# Minibinder replacements against a YbeY-like endoribonuclease

The target is endoribonuclease YbeY-like isoform X1 from Gordionus sp. m RMFG-2023, possibly a single domain of it.

Target sequence: MTLLLKNLQKIVQINLKDISYDINKIRKIIGVSHLNLAVLCVDNDYIKYLNKTYRNDDRITDVISFPQLENLVNYPIVNNDECLGDIFLALPYIQERAKSNFNKEIQILVIHGICHLIGFNHTDDKSHEEMVCLEDFIMNQFCKDKQII

Starting binder: SDRELYEAFIERDPGDASEEEVERVFSAPLPLNELFRAAIRLLVRGRKHGNPRLAEQALALLEEKVRSGDLSEEKRSSLQERLRALREMVAASQ

Backbone model:
Amino acid sequence: MTLLLKNLQKIVQINLKDISYDINKIRKIIGVSHLNLAVLCVDNDYIKYLNKTYRNDDRITDVISFPQLENLVNYPIVNNDECLGDIFLALPYIQERAKSNFNKEIQILVIHGICHLIGFNHTDDKSHEEMVCLEDFIMNQFCKDKQII
Amino acid sequence: SDRELYEAFIERDPGDASEEEVERVFSAPLPLNELFRAAIRLLVRGRKHGNPRLAEQALALLEEKVRSGDLSEEKRSSLQERLRALREMVAASQ
Repeated sequence: MTLLLKNLQKIVQINLKDISYDINKIRKIIGVSHLNLAVLCVDNDYIKYLNKTYRNDDRITDVISFPQLENLVNYPIVNNDECLGDIFLALPYIQERAKSNFNKEIQILVIHGICHLIGFNHTDDKSHEEMVCLEDFIMNQFCKDKQII
Repeated sequence: SDRELYEAFIERDPGDASEEEVERVFSAPLPLNELFRAAIRLLVRGRKHGNPRLAEQALALLEEKVRSGDLSEEKRSSLQERLRALREMVAASQ
């Protein structure tokens, strides 16, 4: 049991079992089930605080990922049993944008966050295309595989 | 140097790489996390061109490196999960 899922907001009602199920399925598809991951559901004020404090950006965003790698700030370490990192989800902001597809948007953003934590980014057009292709590939696998171990 | 070879490999389109370049890069004593990322890039580019051959080659080289490496049992087990996931991704790209 290497997933910590915590709901720190009271605005959006969620089913933690359903979200946990989806996160663990995504972790298995990517091959990081053995690494500790924290996913924290927060409100808009909290994620704005994180964005300002750690990214110097005073805007609300849907997801922020923080790697917790000691010696490879820019590279994930997958041969370590410690921690993959933390993902913060601003549920009210996500709900407002997703309308009727809230659960699907959560899945997309978790995939996005984990891709960041394993070392992908979108700092230029080429890396952006690669990250989008990878995210789409994982989402396609997620939609095909309904079973969880 | 091995680092210069890797950086040249990463800067160009990995879909244009040769089997010889893949062999040299993935056999070099480079950090495994960087090699896993490079293999995923080969996979993504191979899907675009409909030819996952280079990603299959990279996977086989990574499997050998993890199998033969001087790794703790815990690190080997962690990397084996990552290899299984990469193997499934390569298979699904057919």

However plausible they look, all structures and binding effects here are computed, not measured.

## The surface around target F137

My read on N33Q/M89E is a probable large loss in affinity against the starting binder, the initial reference. N33 has no steady contact, while M89, in binder helix 5, rests against target F137. The candidate has no reliable pose. A carboxylate is a poor substitute for methionine beside an aromatic ring, making M89E the likelier cause.

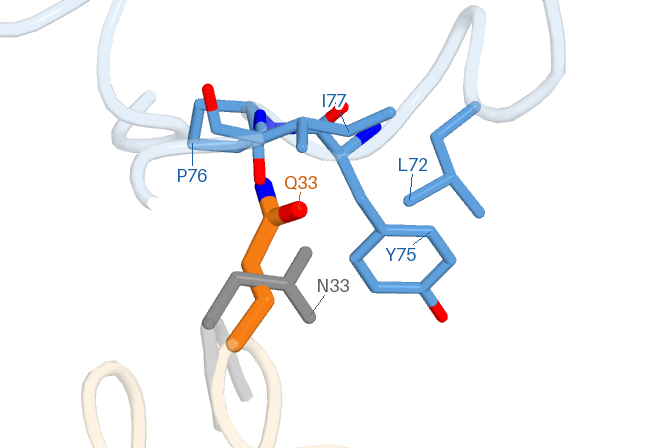
N33Q with target L72, Y75, P76 and I77, the candidate laid onto the earlier pose (old side chain gray, new one orange, target residues blue). These views use one predicted model apiece and draw its polar contacts as dashes; only those that persist from model to model count as bonds in the text.

The binder bearing E11I/R47L is predicted to stick to the target worse than the reference. E11, in binder helix 1, makes a backbone hydrogen bond to target K126, and R47, in helix 3, lies against target F137. No dependable pose emerges. Leucine may lack arginine's reach and its attraction to aromatic rings, though E11I also removes a negative charge near a lysine.

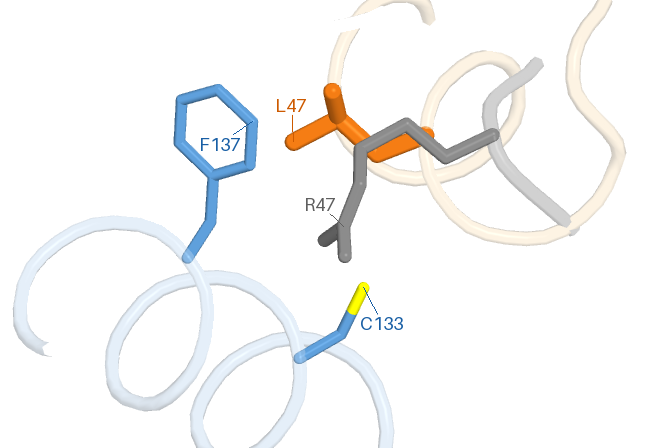
R47L with target C133 and F137.

## The target's G31–H34 loop and F120 patch

The R37M/E74K/E81N candidate is expected to bind much less tightly than the reference. Binder R37 hydrogen-bonds to the backbone of target G119 and leans on F120. Binder E81 hydrogen-bonds to both backbone and side chains of target S33 and H34, whereas E74 has no steady partner. The pose becomes uncertain, plausibly because methionine cannot donate arginine's hydrogen bond and asparagine falls short of the loop.

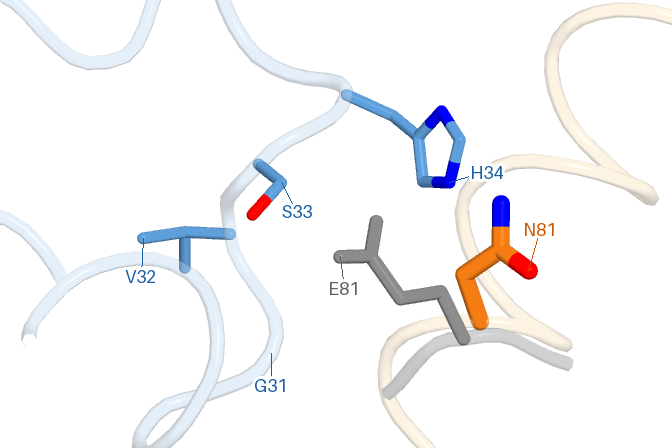
E81N with target G31, V32, S33 and H34.

Should N33E/I40V/R45Y be made, predicted recognition of the target deteriorates sharply. Binder N33 has no steady contact, I40 nestles against target F120 and L134, and R45 forms salt bridges with target E129 and E130. The candidate cannot be placed reliably. Tyrosine gives up the charge pairing and valine trims the hydrophobic contact, but their effects are not separated.

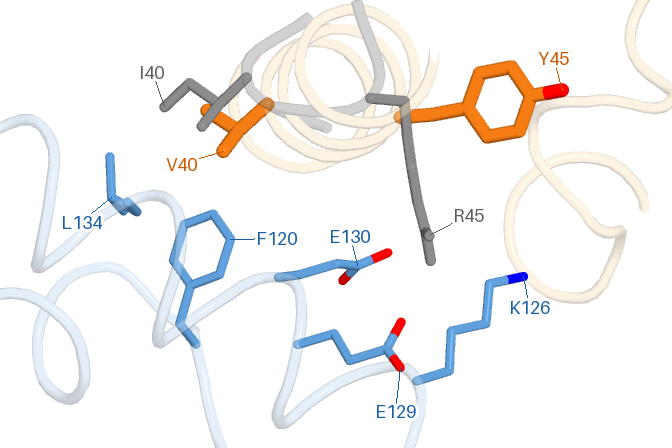
I40V and R45Y with target F120, K126, E129, E130 and L134.

The R37T/R45E candidate, set against the reference, is a far weaker binder in the prediction, with no trustworthy pose. Threonine is probably too short to reach the backbone of target G119 as R37 does. Glutamate at binder position 45 would face target E129 and E130, turning attraction into likely repulsion.

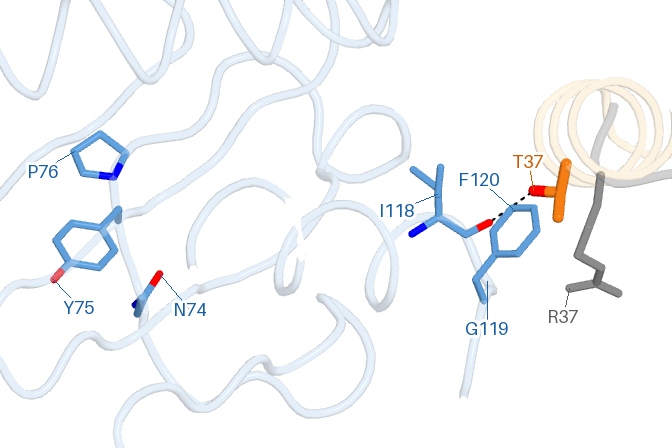
R37T with target N74, Y75, P76, I118, G119 and F120.

The E11K/E81L candidate loses a great deal of predicted affinity and has no settled placement. Leucine's side chain cannot make the hydrogen bonds that E81 offers target S33 and H34. Lysine at binder position 11 could keep a backbone bond, but brings positive charge toward target K126.

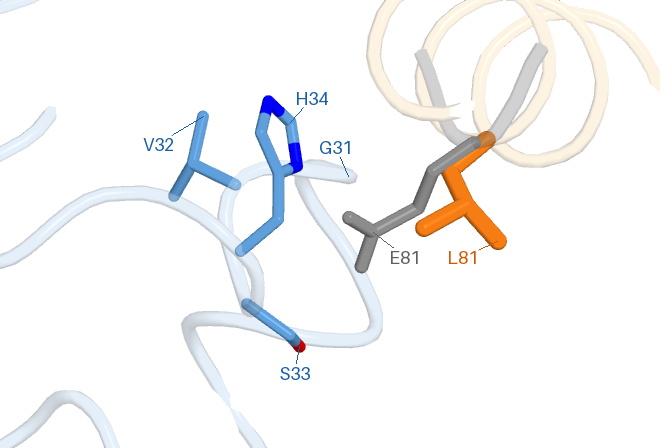
E81L with target G31, V32, S33 and H34, the candidate laid onto the earlier pose.

I read R41A/E81D as a probable steep loss in affinity. Binder R41 touches target F120 and forms a salt bridge with E130, despite sitting near the like charge of K126. Alanine can supply neither the reach nor the charge. Aspartate keeps the charge of binder E81 but may be too short for the target loop. Without a credible pose, either explanation remains open.

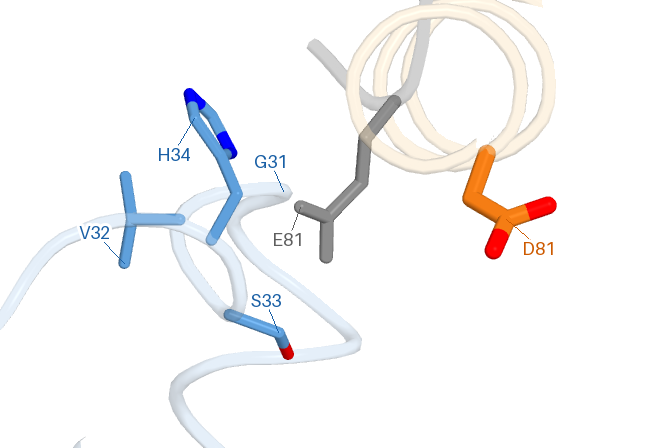
E81D with target G31, V32, S33 and H34.

## The target's helical face at C133 and L134

The binder bearing I40V/M89E is modelled as sticking far worse than the reference, and its position is unresolved. Valine offers target F120 and L134 one carbon less than I40 does, and glutamate replaces the methionine beside target F137. Both candidates containing M89E fare badly, which casts suspicion on it without isolating it.

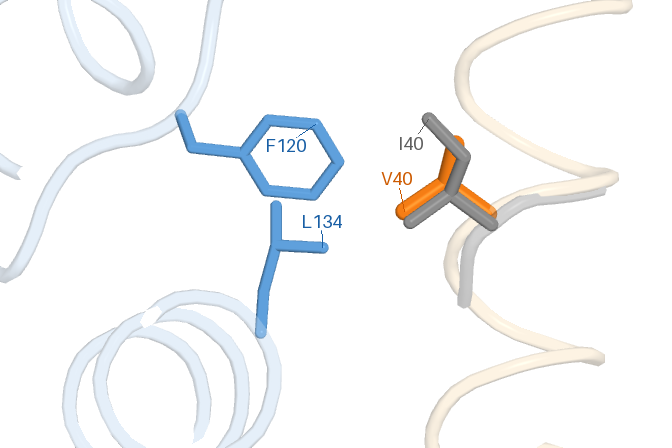
I40V with target F120 and L134, the candidate laid onto the earlier pose.

The E34Q/I40T/V44A candidate is predicted to bind much less tightly than the reference. Binder E34 has no steady contact, but I40 and V44, a turn apart on helix 3, together cover target F120, C133 and L134. No convincing pose remains. A polar threonine and a small alanine probably leave this greasy surface poorly covered.

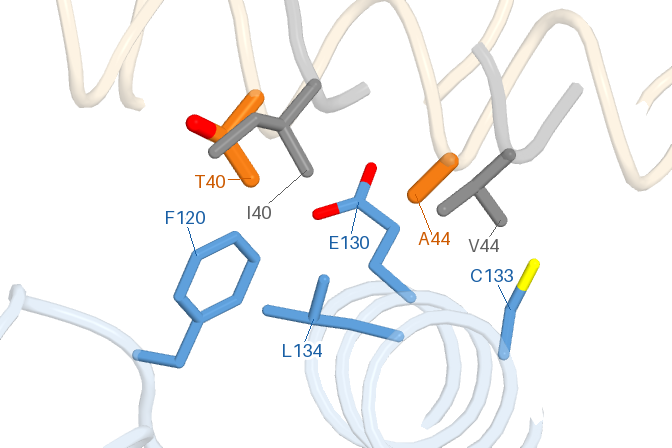
V44A and I40T with target F120, E130, C133 and L134.

## Binder helix 5 and the target loop

With P14E/E81N/S93Y, recognition of the target is expected to deteriorate greatly. Binder P14, in a loop, only grazes target K126, and S93 has no steady partner. The candidate's placement is unclear. Shortening E81 again seems the likeliest cause, given its hydrogen bonds to target S33 and H34, though losing proline could also loosen the binder's loop.

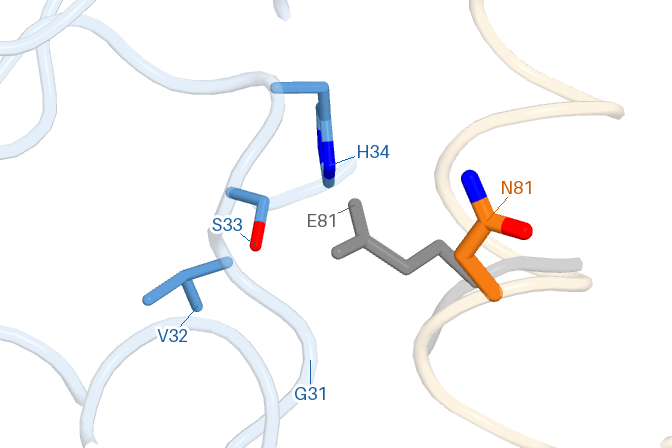
E81N with target G31, V32, S33 and H34, the candidate laid onto the earlier pose.

Set against the reference, L79E/E81Q is a weaker binder by prediction. The pose shifts, and Q81 keeps none of glutamate's steady contacts with the target loop. Binder position 79, previously without a steady contact, now brushes target H34, and binder R82 comes to rest on that histidine. These additions apparently do not make up for the lost hydrogen bonds.

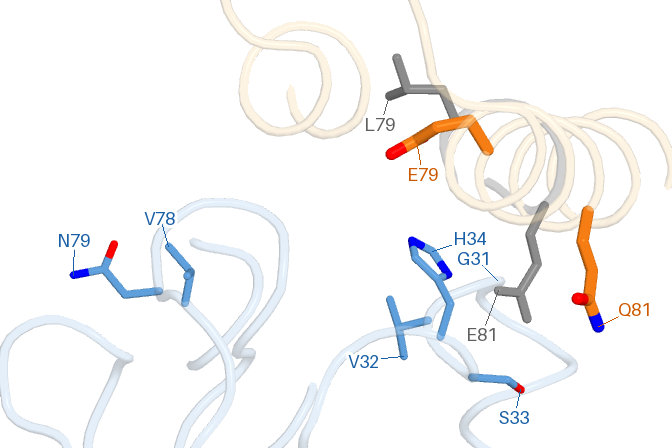
E81Q and L79E with target G31, V32, S33, H34, V78 and N79.

## The rim of the interface

The N33D/E56R candidate gains predicted affinity and becomes the reference, so both replacements carry forward. Neither position, in binder helices 3 and 4 respectively, has a steady target contact before or after. A salt bridge appears elsewhere, between binder K75 and target E82. The effect may be indirect, as the replaced residues' contacts do not explain it.

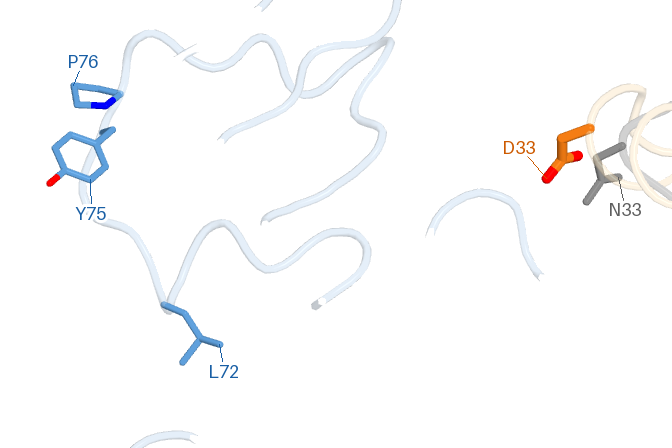
N33D with target L72, Y75 and P76.

## The target's K28–G31 stretch and F137

My read on E81Q/A85I/A92E is a probable gain in affinity, and all three enter the reference. The pose shifts. Binder Q81 gives up the hydrogen bonds to target S33 and H34 and only skims K28, I29 and G31. Where A85 touched target I30, the larger I85 spans I30 and F137. Binder E92 keeps alanine's contact with F137.

Helix 3 resettles too: binder D33 meets target I118, and binder F36 meets F120 and L134. Binder R37, I40 and R41 lose their packing against target G119, L134 and F120, respectively. Since E81Q also appears in a weaker candidate, the added hydrophobic contact of I85 is an attractive explanation, though it is not tested alone.

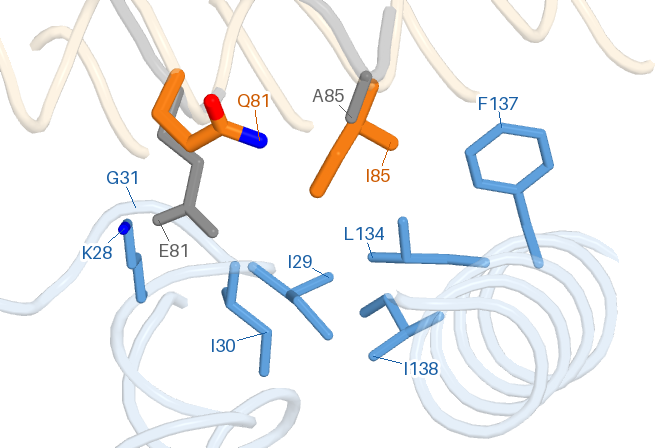
E81Q and A85I with target K28, I29, I30, G31, L134, F137 and I138, the old binder laid onto the new pose.

The binder bearing A55G/K75R/Q81E is predicted to stick far worse than the new reference, which stays. Binder A55 has no steady contact, K75 now lies against target H34, and Q81 is only lightly engaged. No reliable pose is found. Glutamate may no longer suit position 81 in the shifted arrangement, but glycine could also destabilize helix 4, or arginine fit poorly beside the histidine.

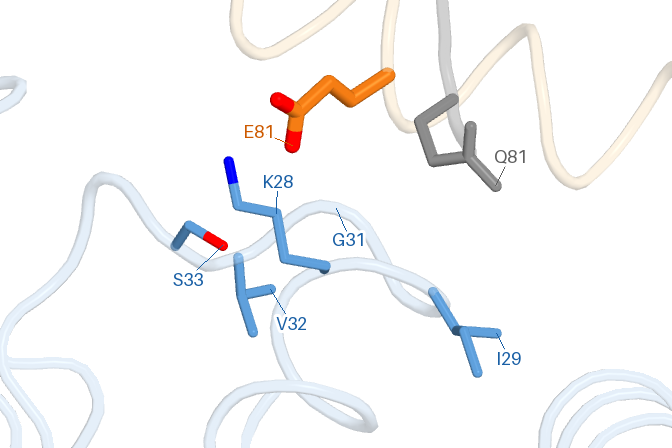
Q81E with target K28, I29, G31, V32 and S33.

## Binder helix 3 at target F120

The D16Q/I40V candidate is expected to bind more tightly than the reference, and both replacements are kept. Binder loop position 16 has no steady contact either way, and V40 touches target F120 just as I40 does. These contacts do not explain the gain. Valine may be sufficient now that binder F36 covers target L134, or the earlier losses with I40V may have come from the accompanying replacements.

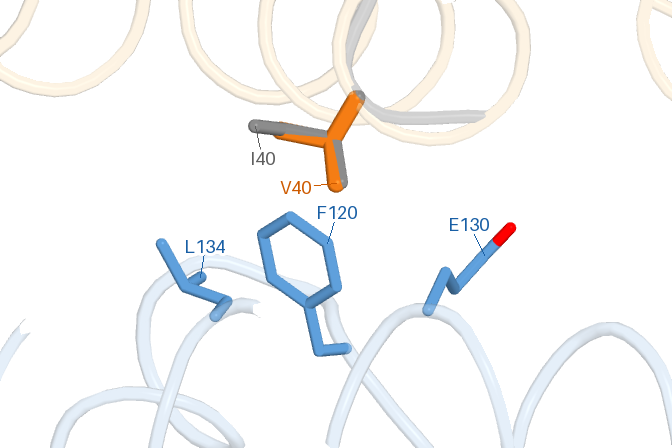
I40V with target F120, E130 and L134.

## The complex as a whole

The best design carries D16Q/N33D/I40V/E56R/E81Q/A85I/A92E. It is predicted to bind far better than the starting binder, with a confidently modelled interface.

Final binder: SDRELYEAFIERDPGQASEEEVERVFSAPLPLDELFRAAVRLLVRGRKHGNPRLARQALALLEEKVRSGDLSEEKRSSLQQRLRILREMVAESQ

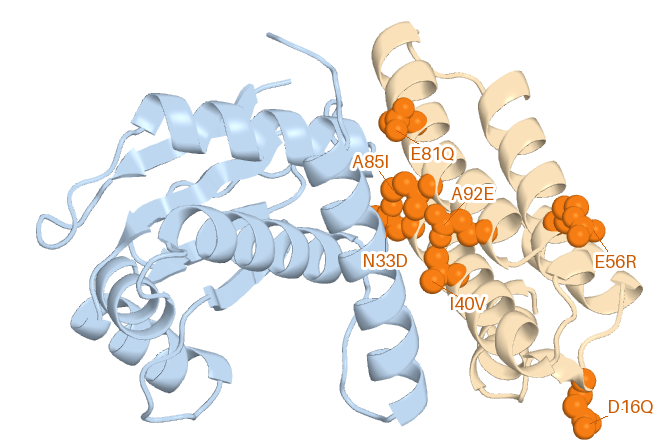
The whole final complex, with the target pale blue, the binder pale orange and side chains that differ from the start as orange spheres.

The predictions favor hydrophobic coverage from binder helices 3 and 5. Aromatic F36 covers target F120 and L134, V40 adds to the F120 contact, and V44 meets C133. Binder I85 bridges target I30 and F137, while M89 joins L134 and F137. Binder E88 and E92 also flank F137, with E88 hydrogen-bonding to target Q141, so acidic side chains are tolerated around that ring.

They also favor long, positive side chains opposite the target's acidic pair: binder R41 pairs with E130, and R45 and K48 with E129. The target's G31–H34 loop takes hydrogen-bonding partners. Binder E81 fills that role in the starting pose, while S78 and R82 do so in the final one, where Q81 rests on target I29.

Candidates predicted to bind worse suggest avoiding glutamate at binder position 89, loss of arginine at 37, 41 or 45, a polar or very small side chain at 40 or 44, and shorter or nonpolar replacements at 81. These cautions are inferences from combined replacements, and the mixed outcomes of E81Q and I40V show that each choice needs judging alongside its neighbors.